User: What surface of the target does this binder cover?

Expert: The target is a bacterial nucleotidyltransferase, possibly just one domain of it. The minibinder lays two helices across a mostly helical face, where leucines and alanines sit among charged side chains. Every structure and binding outcome here is computed, not measured.

User: These are the starting sequences.

Target: MNDAKLGQVFALLEAALLECEEEPQNALRLAALAKAFESTFEYVWKHFKREADQAGLETYSPRDALKAAAQLKLIDDLELWNQFLNARNLSVHDYLGMDDVVVVELVQKFRAEVQRLLD

Binder: PPLTDREKDIRDIESVIDNAPFIVRMVGMMVNILVSFIEEYIDNGGTDEEELDDVLIMADHTPDFTPTLLKVYGLQVEQAIKDIERRNQ

A model of the two together, with the target as the first chain:
Amino acid sequence: MNDAKLGQVFALLEAALLECEEEPQNALRLAALAKAFESTFEYVWKHFKREADQAGLETYSPRDALKAAAQLKLIDDLELWNQFLNARNLSVHDYLGMDDVVVVELVQKFRAEVQRLLD
Amino acid sequence: PPLTDREKDIRDIESVIDNAPFIVRMVGMMVNILVSFIEEYIDNGGTDEEELDDVLIMADHTPDFTPTLLKVYGLQVEQAIKDIERRNQ
């Protein structure tokens, strides 16, 4: 993966997360966070698929790509990444109906995991 | 001194309206990412499938980003107005 491209997408996520942390009861900021999370997750799982392909592992879904990433030791906590995948499958409407604290905490964990990939 | 009900209503509407710069900032970042990916794809000859895939991922997300934020913002404004109308019945 081009680390510069991941860095650009990650910066969008970080900006949205910072704004939500400052105003956690702001639905507009939560909507932006949800969209930024979805975009970042899509880019990251495609990265895992590319790594799996290079290792000769076939992957056809985000879940397959996460399993391959764990097998390749790109990630340590497959269960946590499956939680990110489940969250990515939610709509913005679903996020707006959730407890803001729960959403922000999940994305904070996701941010930390993506930061590890950039290290 | 404490704010009157009218002053509170004005403050709340102004707070919602002041979210417009946030929308511009977030949309701008998303668009800049897409443009950056497109420029790199073109600069590298416009033939690299991985770079094209990166462009397509961002292009799929960029058109939905702005309408989603504007819809949520509009609902916030509408709710603030409705709350004022309810108070002033």
């Amino acid at each position: 993966m081009n680390d510069a491209k991941l860095g650009q997408v990650f910066a969008l996520l970080e900006a949205a997360l910072l704004e939500c942390e400052e105003e956690p009861q702001n639905a507009l900021r939560l909507a932006a966070l949800a969209k930024a999370f979805e975009s970042t997750f899509e880019y990251v799982w495609k990265h895992f698929k590319r790594e799996a392909d290079q290792a000769g592992l076939e992957t056809y879904s985000p879940r397959d790509a996460l399993k391959a990433a764990a097998q390749l030791k790109l990630i340590d906590d497959l269960e946590l990444w499956n939680q990110f995948l489940n969250a990515r499958n939610l709509s913005v409407h679903d996020y707006l109906g959730m407890d803001d604290v729960v959403v922000v905490e999940l994305v904070q964990k996701f941010r930390a995991e993506v930061q590890r990939l950039l290290d | 001194p404490p704010l009157t009900d009218r002053e509170k209503d004005i403050r709340d509407i102004e707070s919602v309206i002041d979210n417009a710069p946030f929308i511009v900032r977030m949309v701008g970042m998303m668009v800049n990412i897409l443009v950056s990916f497109i420029e790199e794809y073109i600069d590298n000859g416009g033939t690299d499938e991985e770079e094209l895939d990166d462009v397509l991922i961002m292009a799929d997300h960029t058109p939905d980003f702005t309408p989603t934020l504007l819809k949520v913002y509009g609902l916030q404004v509408e709710q603030a107005i409705k709350d004022i109308e309810r108070r002033n019945q």

Is the binder mutant with Val31→Ile and Ile57→Leu a gain, a loss or neutral?

Expert: Neutral, by prediction, so the starting design remains the current lead. Position 31 stays off the target. Leu57, in the second helix, lies against the target's Glu42, Tyr43 and Lys46 just as isoleucine does, as suits a similarly sized hydrophobic residue.

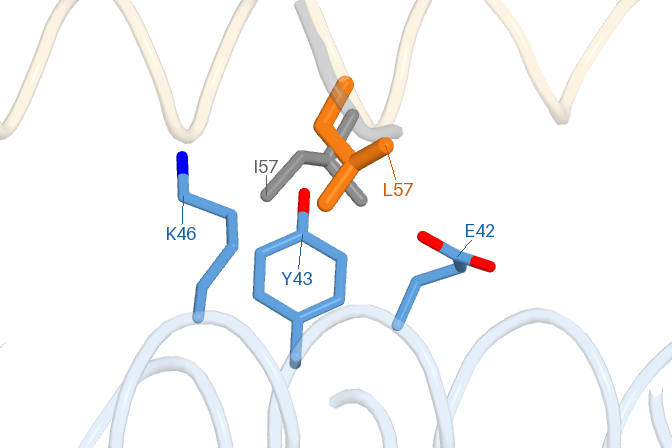
Ile57→Leu beside target Glu42, Tyr43 and Lys46, with the old side chain gray, the new one orange and target residues blue. Here and below, any dashes link polar atoms that lie close in one sampled model; the text counts only contacts that most of the models share.

User: Is binding impaired by Phe22→Leu, Ile23→Leu, Ile33→Arg and Asp54→Tyr?

Expert: Yes, severely, in the prediction. Leu22 no longer reaches target Ala32, while Leu23 keeps target Leu28. Arg33 trades contact with target Leu12 for a hydrogen bond to Ser39. Tyr54, being uncharged, forfeits salt bridges to target Lys5 and Arg50. Several of these losses could contribute.

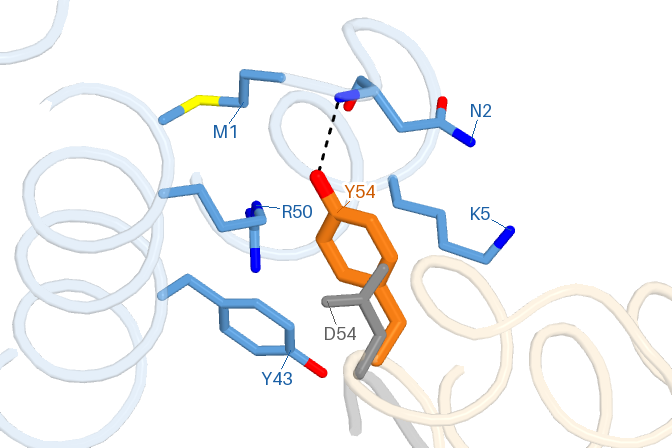
Asp54→Tyr with target Lys5, Tyr43 and Arg50.

User: What would you expect from Ile57→Ser, Asp64→Asn, Leu69→Met and Tyr73→Arg?

Expert: Expect weaker binding, likely. Ser57 hydrogen-bonds to target Glu42 but leaves Tyr43 and Lys46, and Asn64 loses the salt bridge to target Lys35. Met69 gives up target Ala31 and Ala32, and Arg73 leaves target Leu28. Reduced hydrophobic cover is a plausible cause.

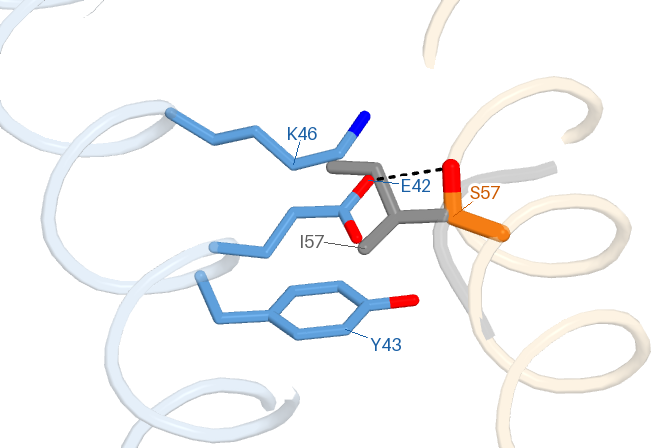
Ile57→Ser with target Glu42, Tyr43 and Lys46.

User: Do Ile23→Arg, Glu40→Lys, Phe65→Tyr and Leu69→Met make this a weaker binder?

Expert: Yes, a far weaker one by prediction, with no reliable placement on the target and thus no new contacts to read. Positive charges where the binder meets target Leu28 and Asn2, the latter near Lys5, may be unwelcome, but that is conjecture.

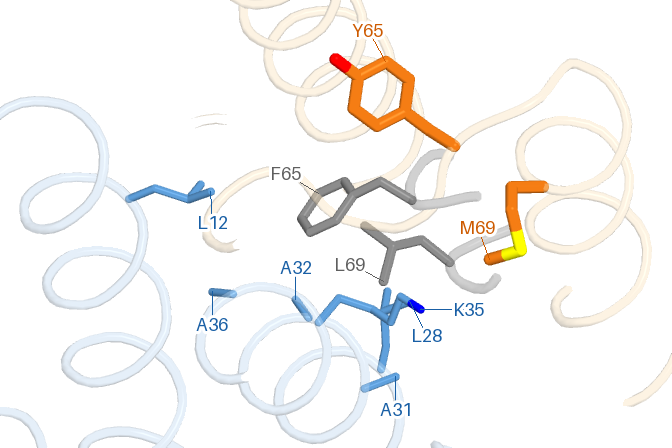
Phe65→Tyr and Leu69→Met, laid onto the earlier design's pose, with target Leu12, Leu28, Ala32 and Lys35.

User: Does the mutant with Ile23→Leu and Asn32→Asp represent an improvement?

Expert: Yes, a predicted improvement, and it becomes the current lead. Leu23 touches target Leu28 as before, and position 32 stays off the target, so neither explains the gain directly. Elsewhere, binder Met26 now reaches target Ala32 and binder Phe65 reaches target Leu12, suggesting a snugger hydrophobic fit.

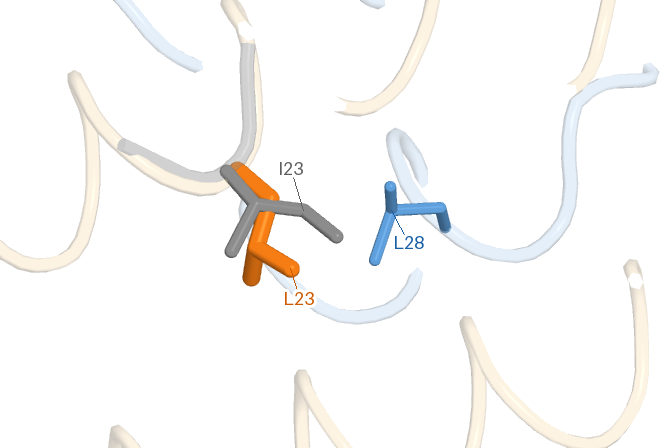
Ile23→Leu beside target Leu28.

User: Gain, loss or neutral for Met30→Trp with Ile57→Leu?

Expert: A predicted loss. Trp30 keeps methionine's contact with target Leu12, and Leu57 exchanges target Lys46 for Tyr43. Binder Met26 slips off target Ala15 and Ala32, and binder Met29 off Ala11. In this setting, the bulky indole may displace its neighbours along the first helix.

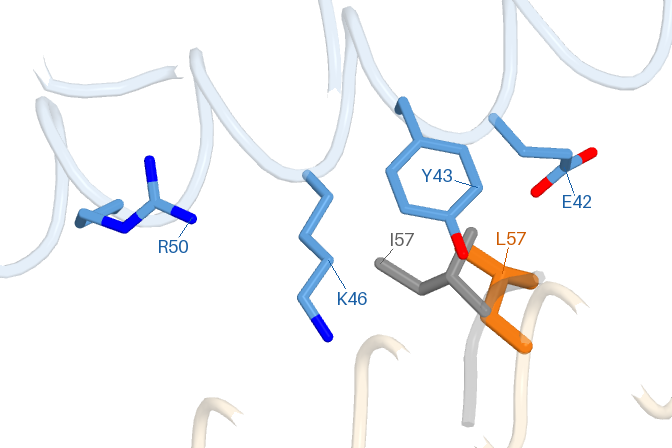
Ile57→Leu with target Glu42, Tyr43, Lys46 and Arg50.

User: Do Met29→Leu and Ile33→Val impair binding?

Expert: Yes, the predicted impairment is large. Leu29 keeps target Leu12 but loses Ala11 and Ala15; Val33 keeps target Gln8 but loses Val9 and Leu12. Both remain hydrophobic, so the trouble is probably reach: shorter side chains cover less of the target's first helix.

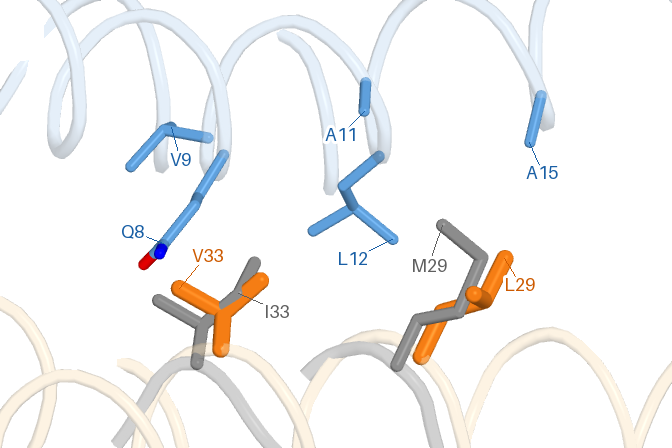
Met29→Leu and Ile33→Val with target Gln8, Val9, Ala11, Leu12 and Ala15.

User: What should I expect with Asp53→Leu and Gln76→Tyr?

Expert: Expect much weaker binding. Asp53 forms a salt bridge with target Arg50, and Gln76 hydrogen-bonds to Asn26 in a target loop while touching Leu28. Neither replacement holds a lasting contact, so the second helix appears to lose a polar tether near each end.

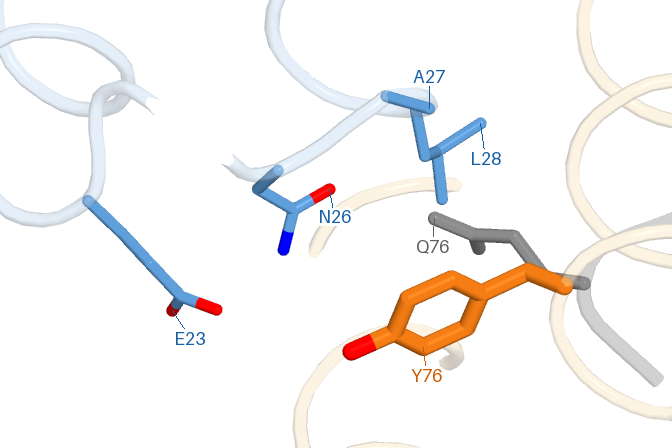
Gln76→Tyr with target Asn26, Ala27 and Leu28.

User: Would Met29→Phe, Phe37→Lys, Glu51→Arg and Ile57→Lys give a weaker binder?

Expert: Yes, far weaker by prediction, and the complex is too uncertain to interpret. In the current lead, positions 37, 51 and 57 lie by target Lys5 or Lys46, so added positive charge could be repelled. Phenylalanine might also fit poorly over target Ala11, Leu12 and Ala15.

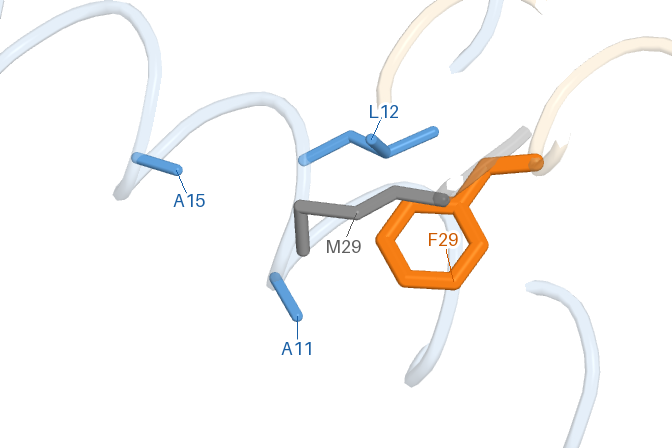
Met29→Phe with target Ala11, Leu12 and Ala15.

User: Is Met30→Trp with Glu40→Asp, Ile57→Leu and Thr66→Ile an improvement?

Expert: Yes, predicted binding improves, and all four substitutions enter the current lead. Trp30 touches target Ser39 as well as Leu12, and Leu57 again exchanges target Lys46 for Tyr43. Asp40 forms a salt bridge with target Lys5, which Glu40 only grazes; binder Glu51 gains one too, as Asp54 loses its own. Position 66 stays off the target. Since Trp30 and Leu57 fare worse as a pair, Asp40, Ile66 or both seem to tip the balance.

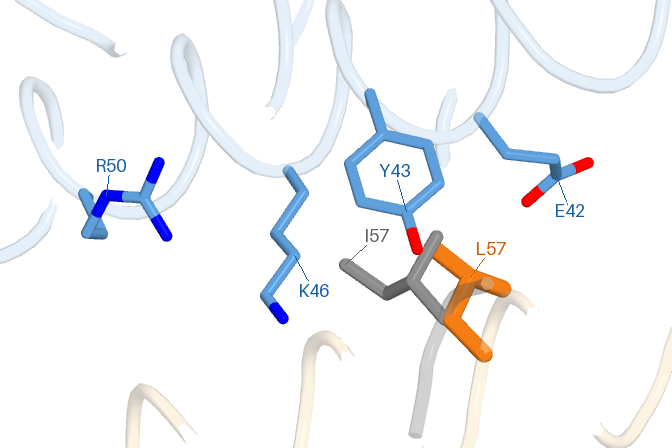
Ile57→Leu with target Glu42, Tyr43, Lys46 and Arg50.

User: How would you label Phe22→Arg with Val72→Asn?

Expert: As a large predicted loss. Arg22 forms salt bridges with target Glu19 and Glu22, but abandons Leu28 and Ala32 and sits near the like-charged Arg29. Asn72 keeps target Leu28 while losing Ala27 and Ala31. New ion pairs apparently cannot replace the hydrophobic cover over this patch.

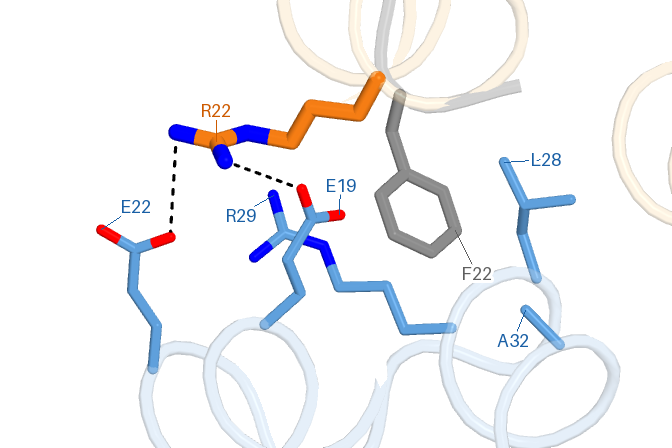
Phe22→Arg with target Glu19, Glu22, Leu28, Arg29 and Ala32.

User: Is binding impaired by Glu51→Gln and Phe65→Tyr?

Expert: No, it is predicted to be preserved, and the current lead stands. Tyr65 keeps an aromatic ring against target Leu12 and Lys35. Gln51 gives up the salt bridge to target Lys5, which seems dispensable, perhaps because binder Asp40 also pairs with that lysine.

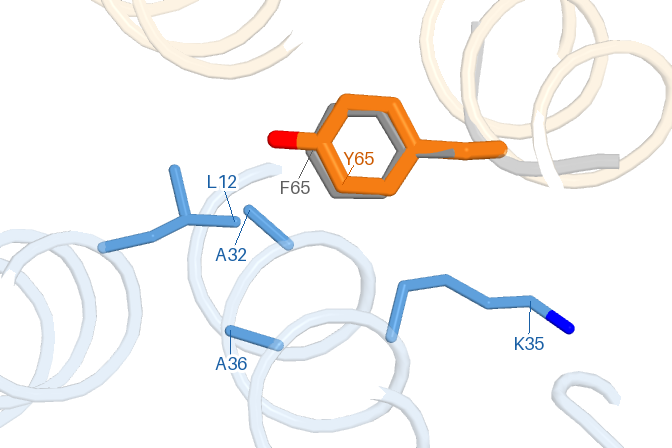
Phe65→Tyr with target Leu12, Ala32, Lys35 and Ala36.

User: What would you expect from Phe65→Gln and Tyr73→Met?

Expert: Expect far weaker binding, likely. Polar Gln65 keeps target Lys35 but loses Leu12, while Met73 still touches target Leu28. Binder Met26 also leaves target Ala32. The missing ring at 65 is a natural suspect, though position 73 loses one too.

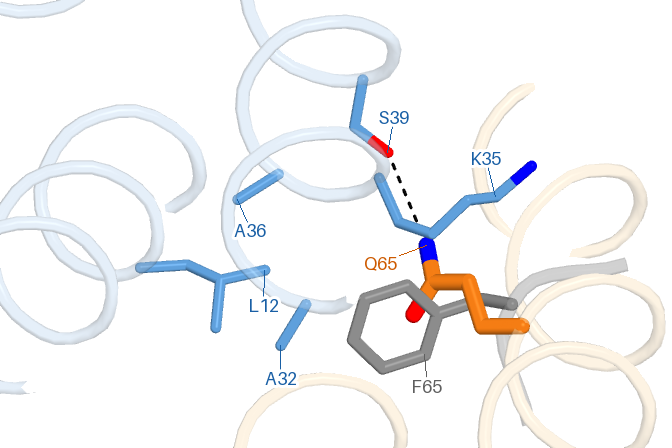
Phe65→Gln with target Leu12, Ala32, Lys35 and Ser39.

User: Can you tell me whether Arg25→Ile, Glu51→Gln, Leu69→Val and Gln76→Asn weaken the binder?

Expert: They are predicted to weaken it greatly. Ile25 loses the salt bridge to target Glu19, and Gln51 the one to Lys5. The shorter Val69 falls away from target Leu28, Ala31 and Ala32, and Asn76 loses a marginal contact around target Asn26. Gln51 is tolerated alongside Tyr65, so positions 25 and 69 look the likelier causes.

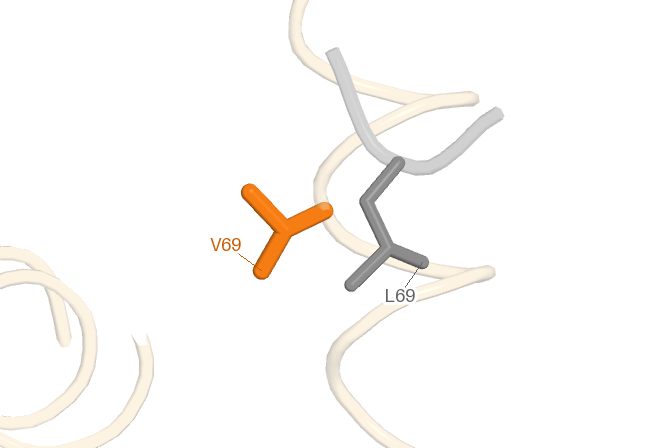
Leu69→Val, with the old binder laid onto the new pose and no target residue close enough to draw.

User: Does Phe65→Leu alone represent an improvement?

Expert: No, a predicted regression. Leu65 touches target Lys35 but not Leu12. Because tyrosine keeps both, while leucine and glutamine lose Leu12, this position seems to need an aromatic ring's reach, beyond mere hydrophobicity.

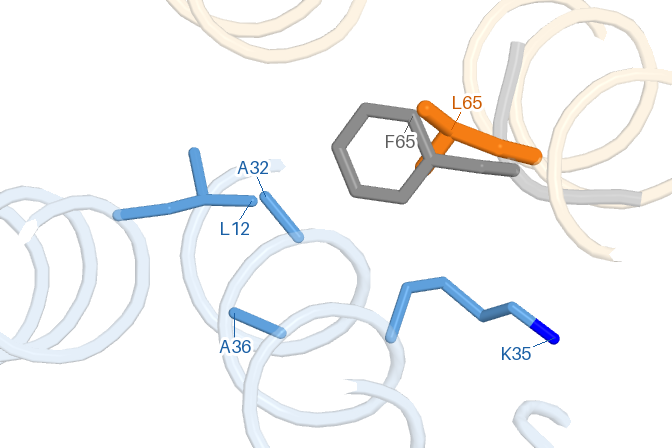
Phe65→Leu with target Leu12, Ala32, Lys35 and Ala36.

User: Is Glu51→Lys with Asp53→Glu a gain, a loss or neutral?

Expert: Neutral in the prediction, so neither is carried forward. Lys51 replaces a salt bridge to target Lys5 with a like-charge encounter. However, the longer Glu53 pairs with target Arg50, where aspartate only grazes Lys46, and binder Asp54 regains target Lys5. These changes may cancel.

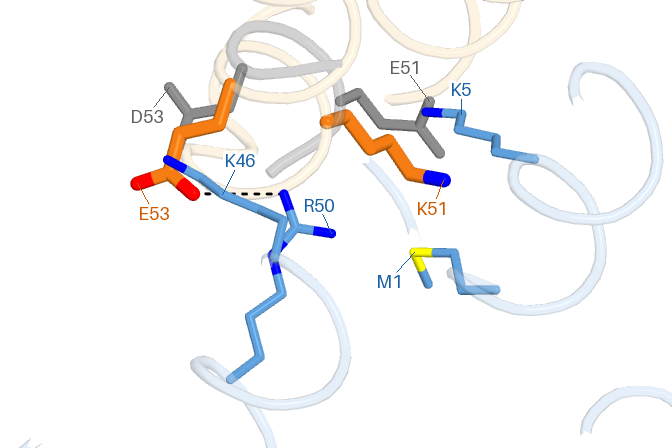
Asp53→Glu and Glu51→Lys with target Lys5, Lys46 and Arg50.

User: Does Pro21→Arg impair binding?

Expert: Not at all; predicted binding is enhanced, and this mutant becomes the current lead. Neither residue holds a contact with the target. Binder Gln76 regains its hydrogen bond to target Asn26, while binder Val72 loses Ala31. Removing a proline may steady the first helix, but the contacts do not establish why it helps.

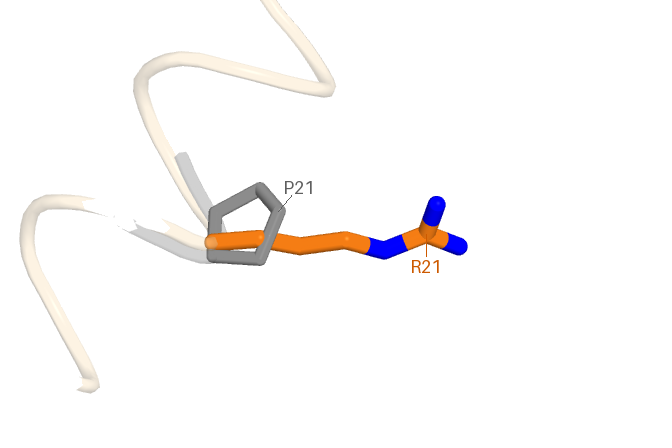
Pro21→Arg, with no target residue close enough to draw.

User: What should I expect from Phe22→Asp, Arg25→Glu, Glu51→Leu and Asp64→Asn?

Expert: Expect much weaker binding. Asp22 pairs with target Arg29 but leaves Leu28 and Ala32. Both it and Glu25 put negative charge beside target Glu19, formerly Arg25's salt-bridge partner. Leu51 and Asn64 lose their bridges to target Lys5 and Lys35. Repulsion and lost packing probably compound.

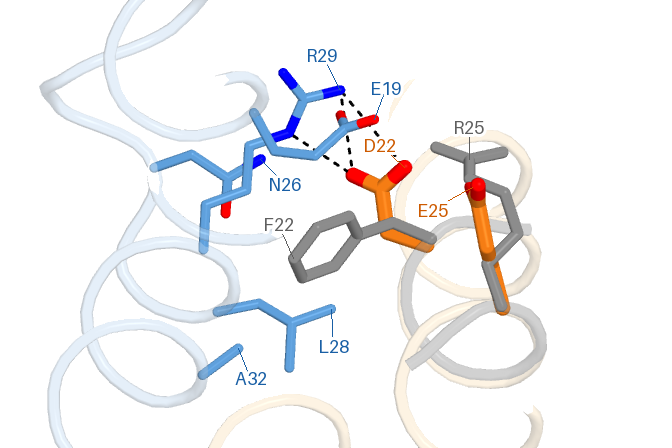
Phe22→Asp and Arg25→Glu with target Glu19, Leu28, Arg29 and Ala32.

User: Does Pro1→Ser make this a weaker binder?

Expert: Not weaker, just about equivalent by prediction, and the current lead is unchanged. Position 1 sits in the binder's terminal loop, and neither residue engages the target.

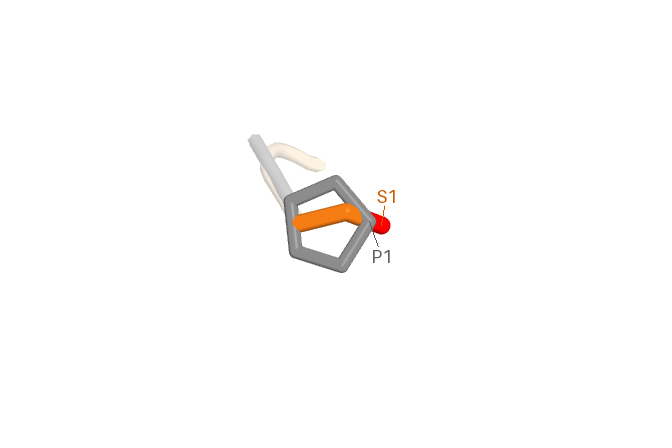
Pro1→Ser, with no target residue close enough to draw.

User: Which design is best overall?

Expert: The one carrying Pro21→Arg, Ile23→Leu, Met30→Trp, Asn32→Asp, Glu40→Asp, Ile57→Leu and Thr66→Ile. It is predicted to bind far better than the starting design, with a confidently modelled interface.

Final binder: PPLTDREKDIRDIESVIDNARFLVRMVGMWVDILVSFIEDYIDNGGTDEEELDDVLLMADHTPDFIPTLLKVYGLQVEQAIKDIERRNQ

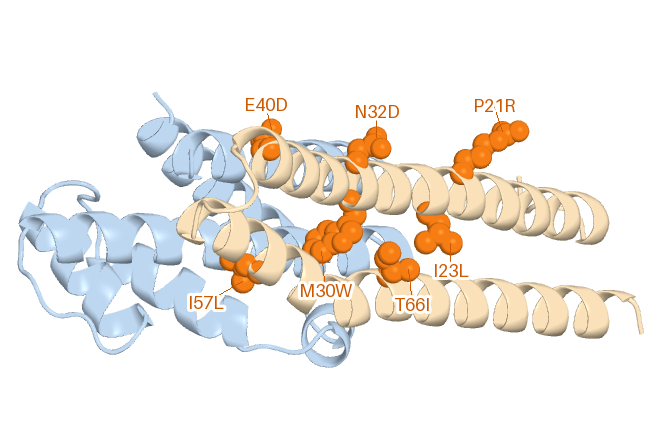
The whole final complex, with the target pale blue, the binder pale orange and side chains that differ from the start as orange spheres.

User: So what does this target want from a binder?

Expert: The predictions favor broad hydrophobic cover with enough reach. Binder Phe22, Leu69, Val72 and Tyr73 surround target Leu28 and its nearby alanines. Binder Met26, Met29, Trp30, Ile33 and Phe37 follow the target's first helix, and Leu57 meets target Tyr43. The most direct evidence concerns binder position 65, where phenylalanine or tyrosine spans target Leu12 and Lys35.

Around that core, they favor complementary polar groups: binder Arg25 for target Glu19, Asp64 for target Lys35, Gln76 for target Asn26, and acids such as Asp40, Glu50 and Asp54 for target Lys5, Arg50 and Lys46. Binder position 51 is forgiving, and arginine is preferred to proline at 21 without touching the target.

They disfavor charge at binder position 22, shorter side chains at 29, 33 and 69, nonaromatic residues at 65, acids facing target Glu19, and several added positive charges facing the target's lysines. Most of these preferences are inferred from substitutions made together, so each position's share remains uncertain.